The target is the PTS system nitrogen regulatory IIA component from Alphaproteobacteria.

Target sequence: MPNLGELLRPNSVIYRVKGVGRKEVLANLAKLAADAFGADQSLVYENALAREALGGTGVGDGVAVPHARIKDLEKSCGVFALLETPVDFEAPDGKPADLVFLLLSPEDSGADHLKALAKITRALRQPNLRASLRAARSSEALLAVLTAVEREEVA

Starting binder sequence: MMSGEELREEIDALIEELYRMGEEYRELKEALEQDLDPEEREIVREFIARLEPQFREKARELAAL

Predicted structure:
């Protein structure tokens, strides 16, 4: 099981991302994925948007988990953003999201992609984790909070 | 009024979306066969339950064309 820290790098976690809609948010996250992991920026954007069009990826309590399969990606990776202004991701509770975790997986990941998505969702359903993320005041603090989840699960 | 070419393009797009929803459904079902803790398993079930009405809505859109 990949922990959240294994999916992330310091430059794939960003504090106070701007965007007025899902397209702008996904475009910003696609750029971070390209910068952090060398992922194909246009493909990340297009595939994440295409998945979003099937039905929004908001999971409630201000959390969204957009995701995509990416051709030629060798291992799963993630981009996390705390949004400056919450954005509608069609969550069942009707709340717009300010905590957004973009999961990118290899094209041939099969069910492992959805399994990883479930683990990310479980983590972000923890009220203490969401509060810590929302209280963070830098990308470094966001990363530290996200990587601390692994330590608690081990203990 | 929608042209014949516009209608065909819309039909093709809805079919592609339904196909992709079906693929996700199958992969979610496969994920239930894997080693998941109880909370993760329930989350996968929730993803499935959410996808089913979305699939039906897309199917209705296609049928209306």

All structures and effects reported here are computational predictions rather than measurements.

## Design 1

The substitutions p.Glu27Asp/p.Leu28Ile/p.Glu30Tyr alter the binder's first helix. Glu27 forms a salt bridge with target Arg69 and touches Gly110, while Leu28 and Glu30 rest on target Leu114 and Ala111, respectively. Predicted binding trails that of the starting design, which remains the incumbent. The salt bridge and both Leu114 and Ala111 contacts survive, leaving no obvious cause.

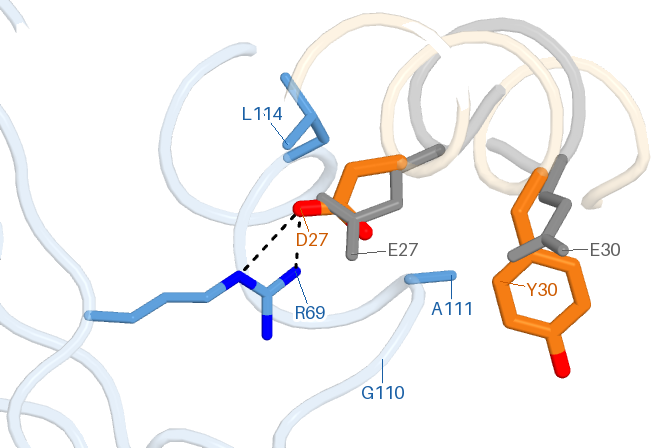
Substitutions p.Glu27Asp/p.Glu30Tyr near target Arg69, Gly110, Ala111 and Leu114, with old side chains gray, new ones orange and target residues blue. In every panel, a dashed line is a polar contact in that particular model; the text counts only contacts that most of the models share.

## Design 2

In p.Gln34Glu/p.Val44Ile, the original loop glutamine lies against target Lys115, and the second-helix valine grazes Ala118. The outcome is no real change in predicted binding, and the incumbent stays. Glu34 pairs with Lys115 but approaches the target's like-charged Asp112, effects that may cancel. Ile44 reaches target Leu114 and Ala118 without evident benefit.

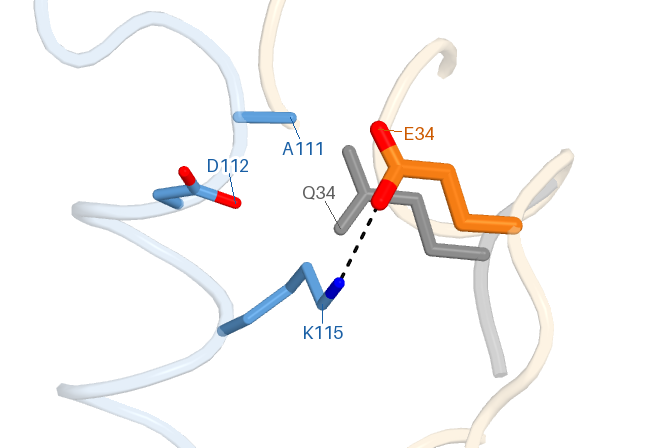
Substitution p.Gln34Glu near target Ala111, Asp112 and Lys115.

## Design 3

The pair p.Leu28Val/p.Glu30Asn shortens the side chains contacting target Leu114 and Ala111. Predicted binding deteriorates sharply, and the pair is discarded. No reliable complex emerges. Valine may reach Leu114 poorly, and both replacements favor helices less than the originals.

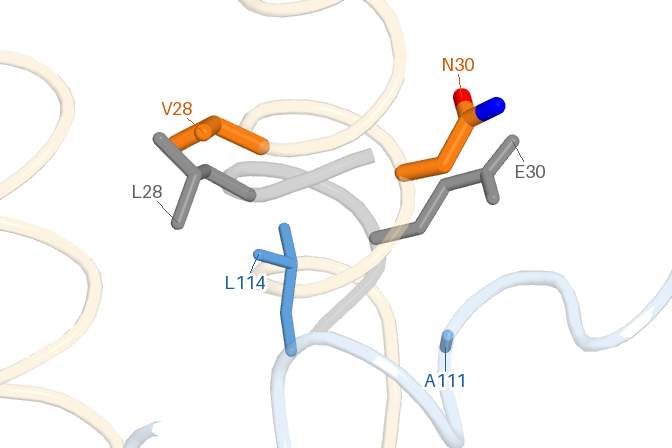
Substitutions p.Leu28Val/p.Glu30Asn near target Ala111 and Leu114.

## Design 4

The variant p.Glu27Leu/p.Gln54Asn replaces the partner of target Arg69 and a second-helix glutamine that skims target Leu54, Gly55 and Gly56. It is predicted to be the stronger binder and becomes the incumbent. Leu27 nestles against target Arg69, Gly110 and Leu114, while binder Asn54 hydrogen-bonds to the backbone of target Leu54. Nonpolar packing may outweigh an exposed salt bridge, though either substitution could be responsible. Binder Arg20 also gains contact with target Ala50 and Leu54, and Glu24 bonds to target His67, but both happen in design 1 too.

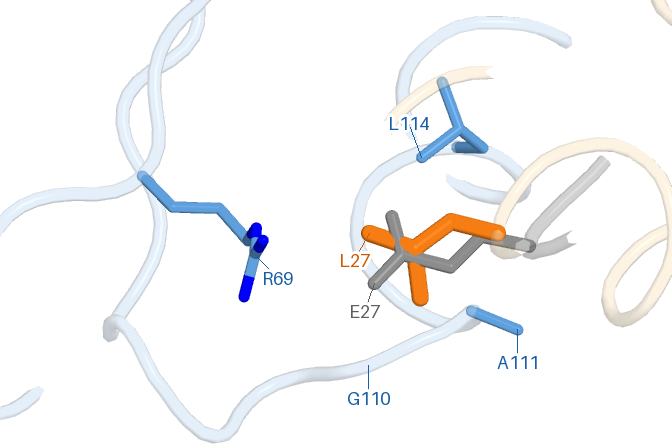
Substitution p.Glu27Leu near target Arg69, Gly110, Ala111 and Leu114.

## Design 5

Before p.Ala31Glu/p.Phe47Tyr, the alanine lightly touches target Ala111, Leu114 and Lys115, and the phenylalanine sits on target Val59, Val65 and Leu117. The variant greatly reduces predicted binding and is rejected. Its placement is uncertain, but a charge or hydroxyl at these largely nonpolar sites may be costly to bury.

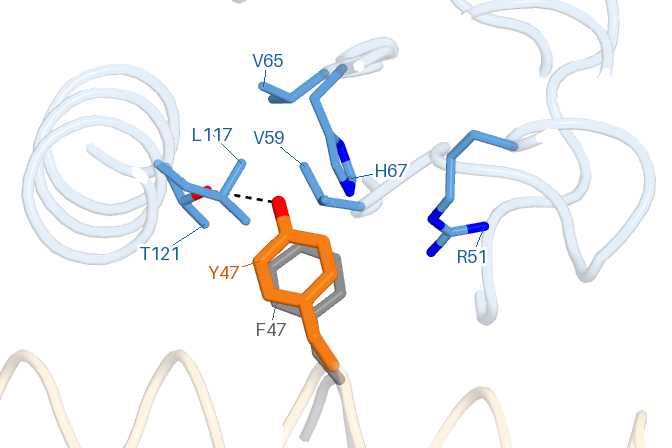
Substitution p.Phe47Tyr near target Arg51, Val59, Val65, His67, Leu117 and Thr121.

## Design 6

Of the residues replaced in p.Met1Ser/p.Tyr25His/p.Gln34Met, only Gln34 consistently touches the target, at Lys115. Predicted binding surpasses that of the incumbent, and all three substitutions are carried forward. Met34 spreads across target Ala111, Asp112 and Lys115, while Ser1 and His25 form no lasting contacts. The flexible, uncharged methionine is the likeliest contributor, although it is not tested alone.

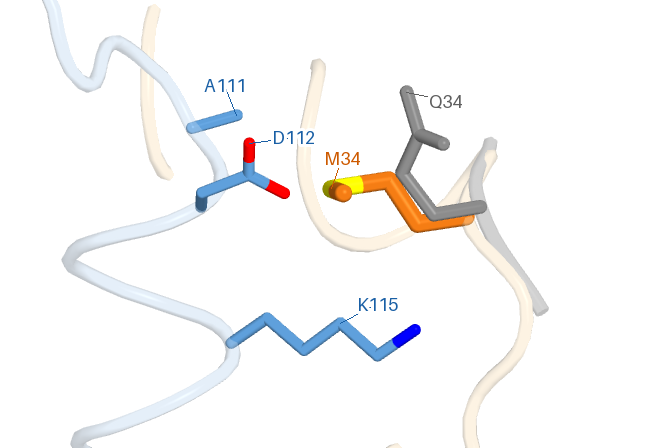
Substitution p.Gln34Met near target Ala111, Asp112 and Lys115.

## Design 7

The set p.Glu5Ala/p.Glu17Gln/p.Glu30Gln removes three first-helix charges. Glu5 has no steady partner, Glu17 brushes target Ala53 and Leu54, and Glu30 now only brushes Ala111. The outcome is no appreciable change in predicted binding, so the incumbent stands. Both glutamines remain peripheral, suggesting that these charges matter little.

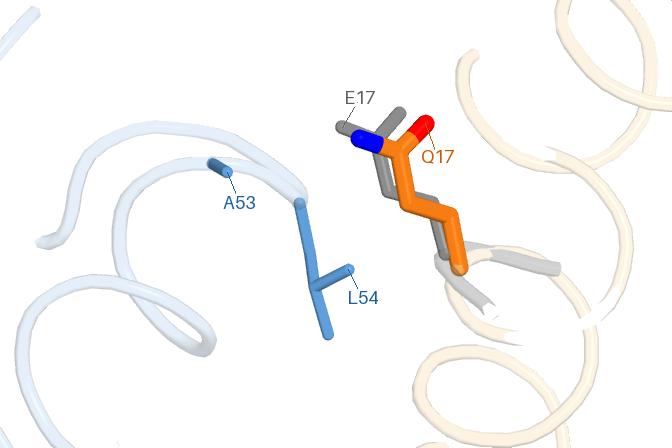
Substitution p.Glu17Gln near target Ala53 and Leu54.

## Design 8

In p.Glu17Met/p.Leu28Arg/p.Ile43Leu, peripheral Glu17 changes alongside Leu28, on target Leu114, and second-helix Ile43, on target Ala118, Thr121, Arg122 and Arg125. Predicted binding deteriorates markedly, and nothing is retained. Met17 packs against target Leu54, and Leu43 keeps the same partners. Arg28 hydrogen-bonds to target His67 but approaches the positive Arg51, and binder Glu24 loses its bonds to both, a plausible source of the decline.

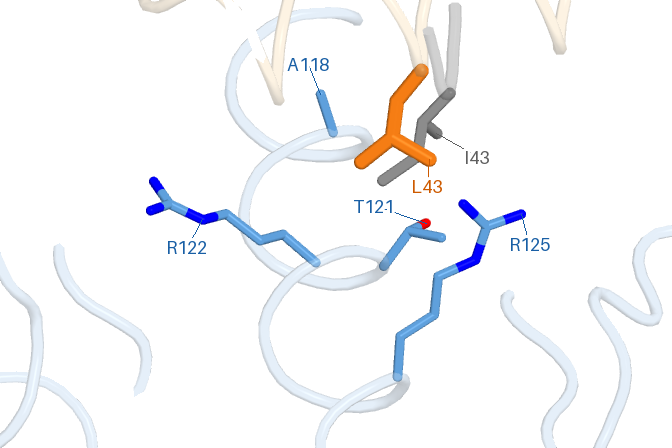
Substitution p.Ile43Leu near target Ala118, Thr121, Arg122 and Arg125.

## Design 9

The variant p.Leu27Val/p.Ile43Leu/p.Glu46Arg alters the leucine beside target Arg69, the isoleucine against target Ala118 and Thr121, and the glutamate paired with target Arg125. It is predicted to be much the weaker binder and is dropped. No dependable pose is found. Arg46 may repel Arg125, although the other substitutions could contribute.

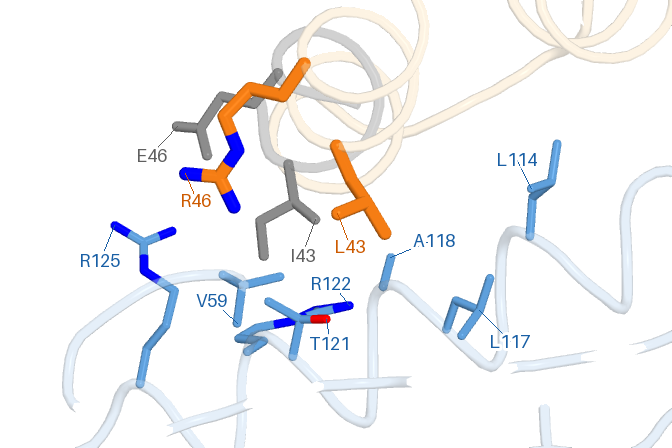
Substitutions p.Ile43Leu/p.Glu46Arg near target Val59, Leu114, Leu117, Ala118, Thr121, Arg122 and Arg125.

## Design 10

With p.Leu27Met/p.Leu28Tyr/p.Asp37Tyr, both leucines touching target Leu114 change, as does the loop aspartate paired with target Arg122. The variant substantially reduces predicted binding and is not adopted. Met27 loses target Gly110, and Tyr37 trades the salt bridge for packing. Tyr28 hydrogen-bonds to target Arg51 and His67, while binder Glu24 loses His67. As in design 8, a larger residue at 28 may intrude on Glu24.

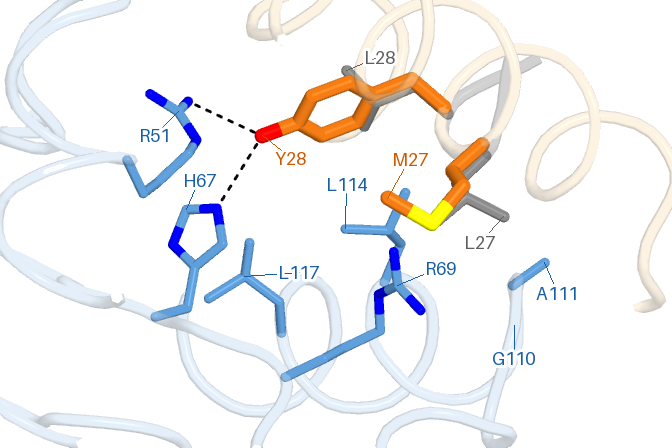
Substitutions p.Leu27Met/p.Leu28Tyr near target Arg51, His67, Arg69, Leu114 and Leu117.

## Design 11

The pair p.Ala49Thr/p.Ala64Gly replaces two second-helix alanines without stable target contacts. Predicted binding resembles that of the incumbent, which is kept. Neither new residue engages the target, probably explaining the indifference.

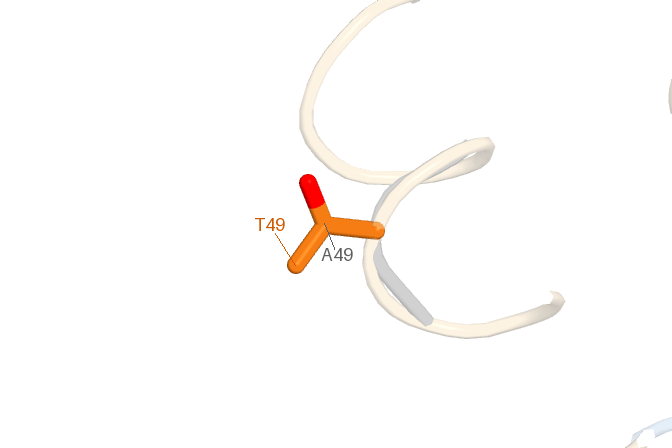
Substitution p.Ala49Thr, with no target residue close enough to draw.

## Design 12

In p.Glu17Gln/p.Lys29His, the glutamate grazes target Ala53 and Leu54, and the first-helix lysine has no regular partner. The outcome is essentially unchanged predicted binding, and the incumbent remains. The replacements are similarly marginal, again suggesting that position 17 needs no charge.

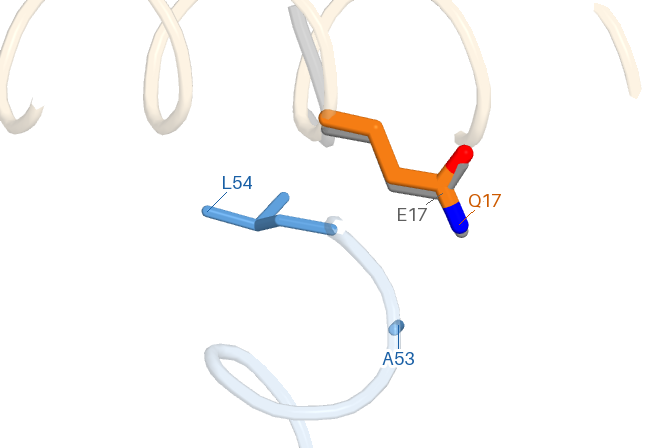
Substitution p.Glu17Gln beside target Ala53 and Leu54.

## Design 13

The substitutions p.Ala31Val/p.Asp35Glu enlarge an alanine near target Ala111, Leu114 and Lys115, and a loop aspartate whose backbone hydrogen-bonds to Lys115. Predicted binding holds steady, and neither is kept. Glu35 preserves the bond, as expected of a backbone interaction. Val31 packs more fully, perhaps offset by lost contacts elsewhere, including binder Phe47 with target Val59.

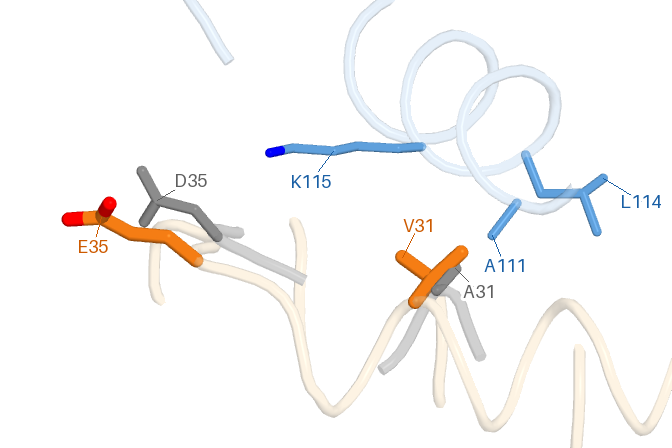
Substitutions p.Ala31Val/p.Asp35Glu near target Ala111, Leu114 and Lys115.

## Design 14

The variant p.Glu24Lys/p.Glu40Met replaces an acid on each helix. Glu24 bonds to target Arg51 and His67, while Glu40 pairs with target Lys119 and lies against Ala118 and Arg122. It is predicted to be by far the weaker binder and is set aside. The complex cannot be modelled reliably. Removing two salt bridges and placing lysine near Arg51 probably spoils the charge match.

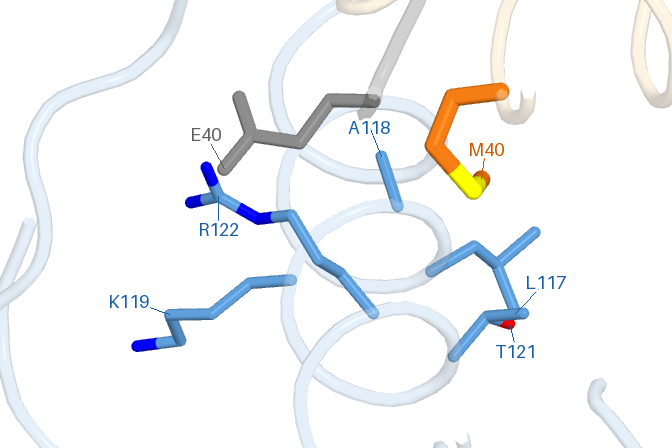
Substitution p.Glu40Met near target Leu117, Ala118, Lys119, Thr121 and Arg122.

## Design 15

The pair p.Val44Ala/p.Glu46Asp shortens a valine just touching target Ala118 and the partner of target Arg125. It strongly reduces predicted binding, so the incumbent stays. Asp46 keeps the salt bridge and Ala44 contacts target Leu114, yet binder Glu40 loses target Lys119, and Met34 loses Asp112. The shorter side chains may shift how the binder sits.

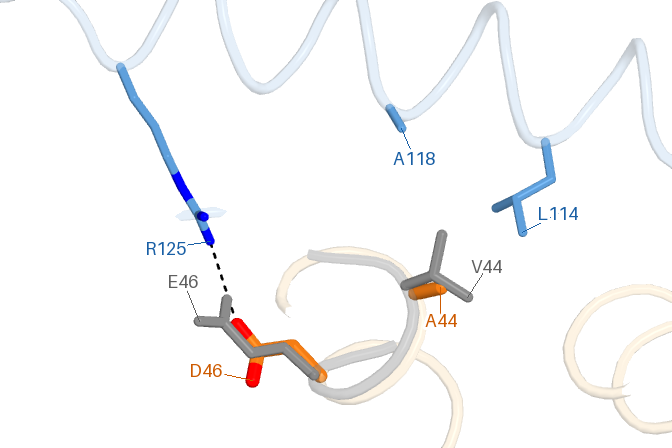
Substitutions p.Val44Ala/p.Glu46Asp near target Leu114, Ala118 and Arg125.

## Design 16

In p.Leu28Gln/p.Asp35Glu/p.Ile43Arg, the original residues contact, respectively, target Leu114, Lys115 and the patch spanning Ala118 to Arg125. Predicted binding falls far behind that of the incumbent, which is retained, and no credible pose emerges. Since design 13 tolerates Glu35, the likelier causes are polar Gln28 at a nonpolar site and Arg43 near two target arginines.

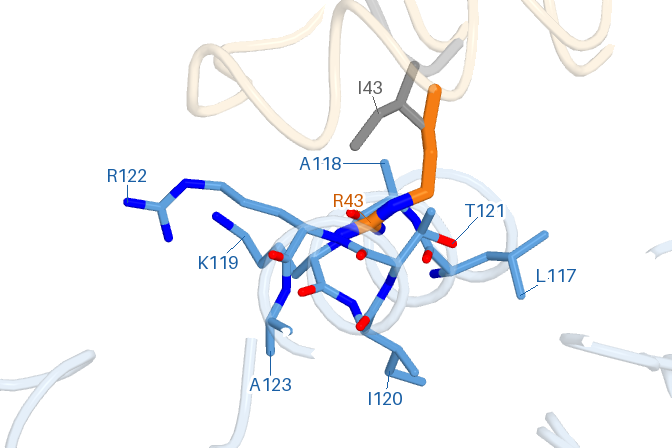
Substitution p.Ile43Arg, overlaid on the earlier design's pose, near target Leu117 through Ala123.

## Design 17

The set p.Arg20Ala/p.Glu40Ser/p.Glu46Gln replaces the arginine on target Ala50 and Leu54, and the acids paired with target Lys119 and Arg125. The outcome is a loss of predicted binding, and the set is rejected. Ala20 retains only Leu54, Ser40 scarcely reaches the target, and Gln46 offers Arg125 a hydrogen bond. Reduced packing and two missing salt bridges plausibly share responsibility.

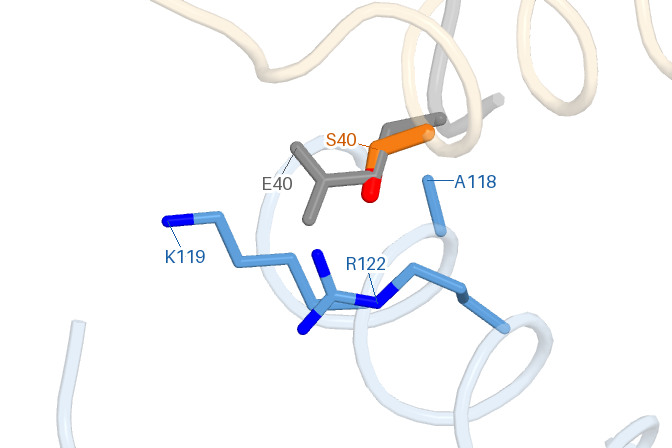
Substitution p.Glu40Ser near target Ala118, Lys119 and Arg122.

## Design 18

The pair p.Asp37Ser/p.Arg41Ala removes a loop salt bridge to target Arg122 and a second-helix arginine with no steady contact. Predicted binding holds level, leaving the incumbent in place. Ser37 only grazes Arg122 and Ala41 remains unengaged. The bridge appears dispensable, perhaps because binder Glu39 also pairs with Arg122 in the incumbent.

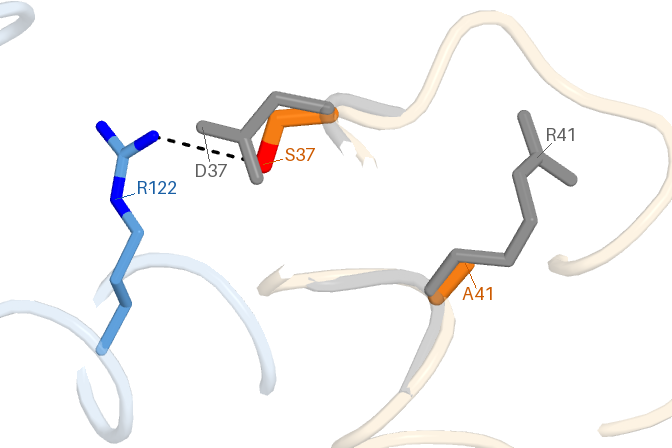
Substitutions p.Asp37Ser/p.Arg41Ala near target Arg122.

## What the predictions favor

The best design overall is design 6, carrying p.Met1Ser/p.Tyr25His/p.Glu27Leu/p.Gln34Met/p.Gln54Asn. It has a confidently modelled interface and better predicted binding than the start.

Final binder sequence: SMSGEELREEIDALIEELYRMGEEHRLLKEALEMDLDPEEREIVREFIARLEPNFREKARELAAL

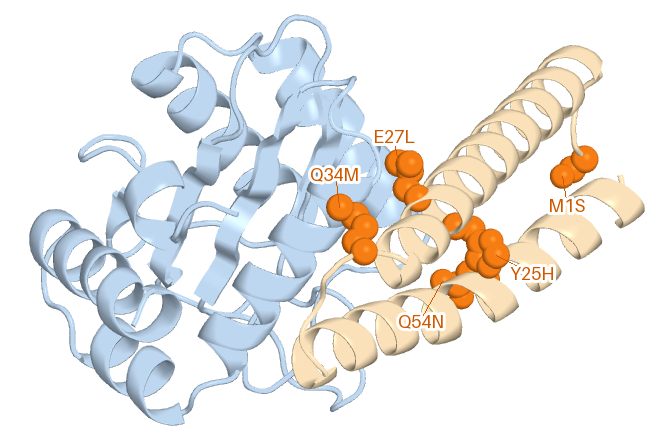
The final complex, with the target pale blue, the binder pale orange and side chains differing from the start as orange spheres.

The predictions favor a nonpolar center: binder Leu27 and Leu28 on target Leu114, Ile43 against Ala118 and Thr121, and Phe47 on Val59 and Leu117, extended by Met34 over Ala111 and Lys115. Around it, they favor binder glutamates at 24, 40 and 46, facing target Arg51, Lys119 and Arg125. Binder Asn54 and the unvaried Arg50 supply hydrogen bonds to the target backbone.

Binder positions 17, 35, 37 and 49 tolerate some change. Because substitutions come in groups, individual effects remain inferences, but the predictions argue against replacing Leu28 or Ile43 even conservatively, adding polarity at 31 or 47, shortening or neutralizing the three glutamates, and placing positive charge beside the target's arginines.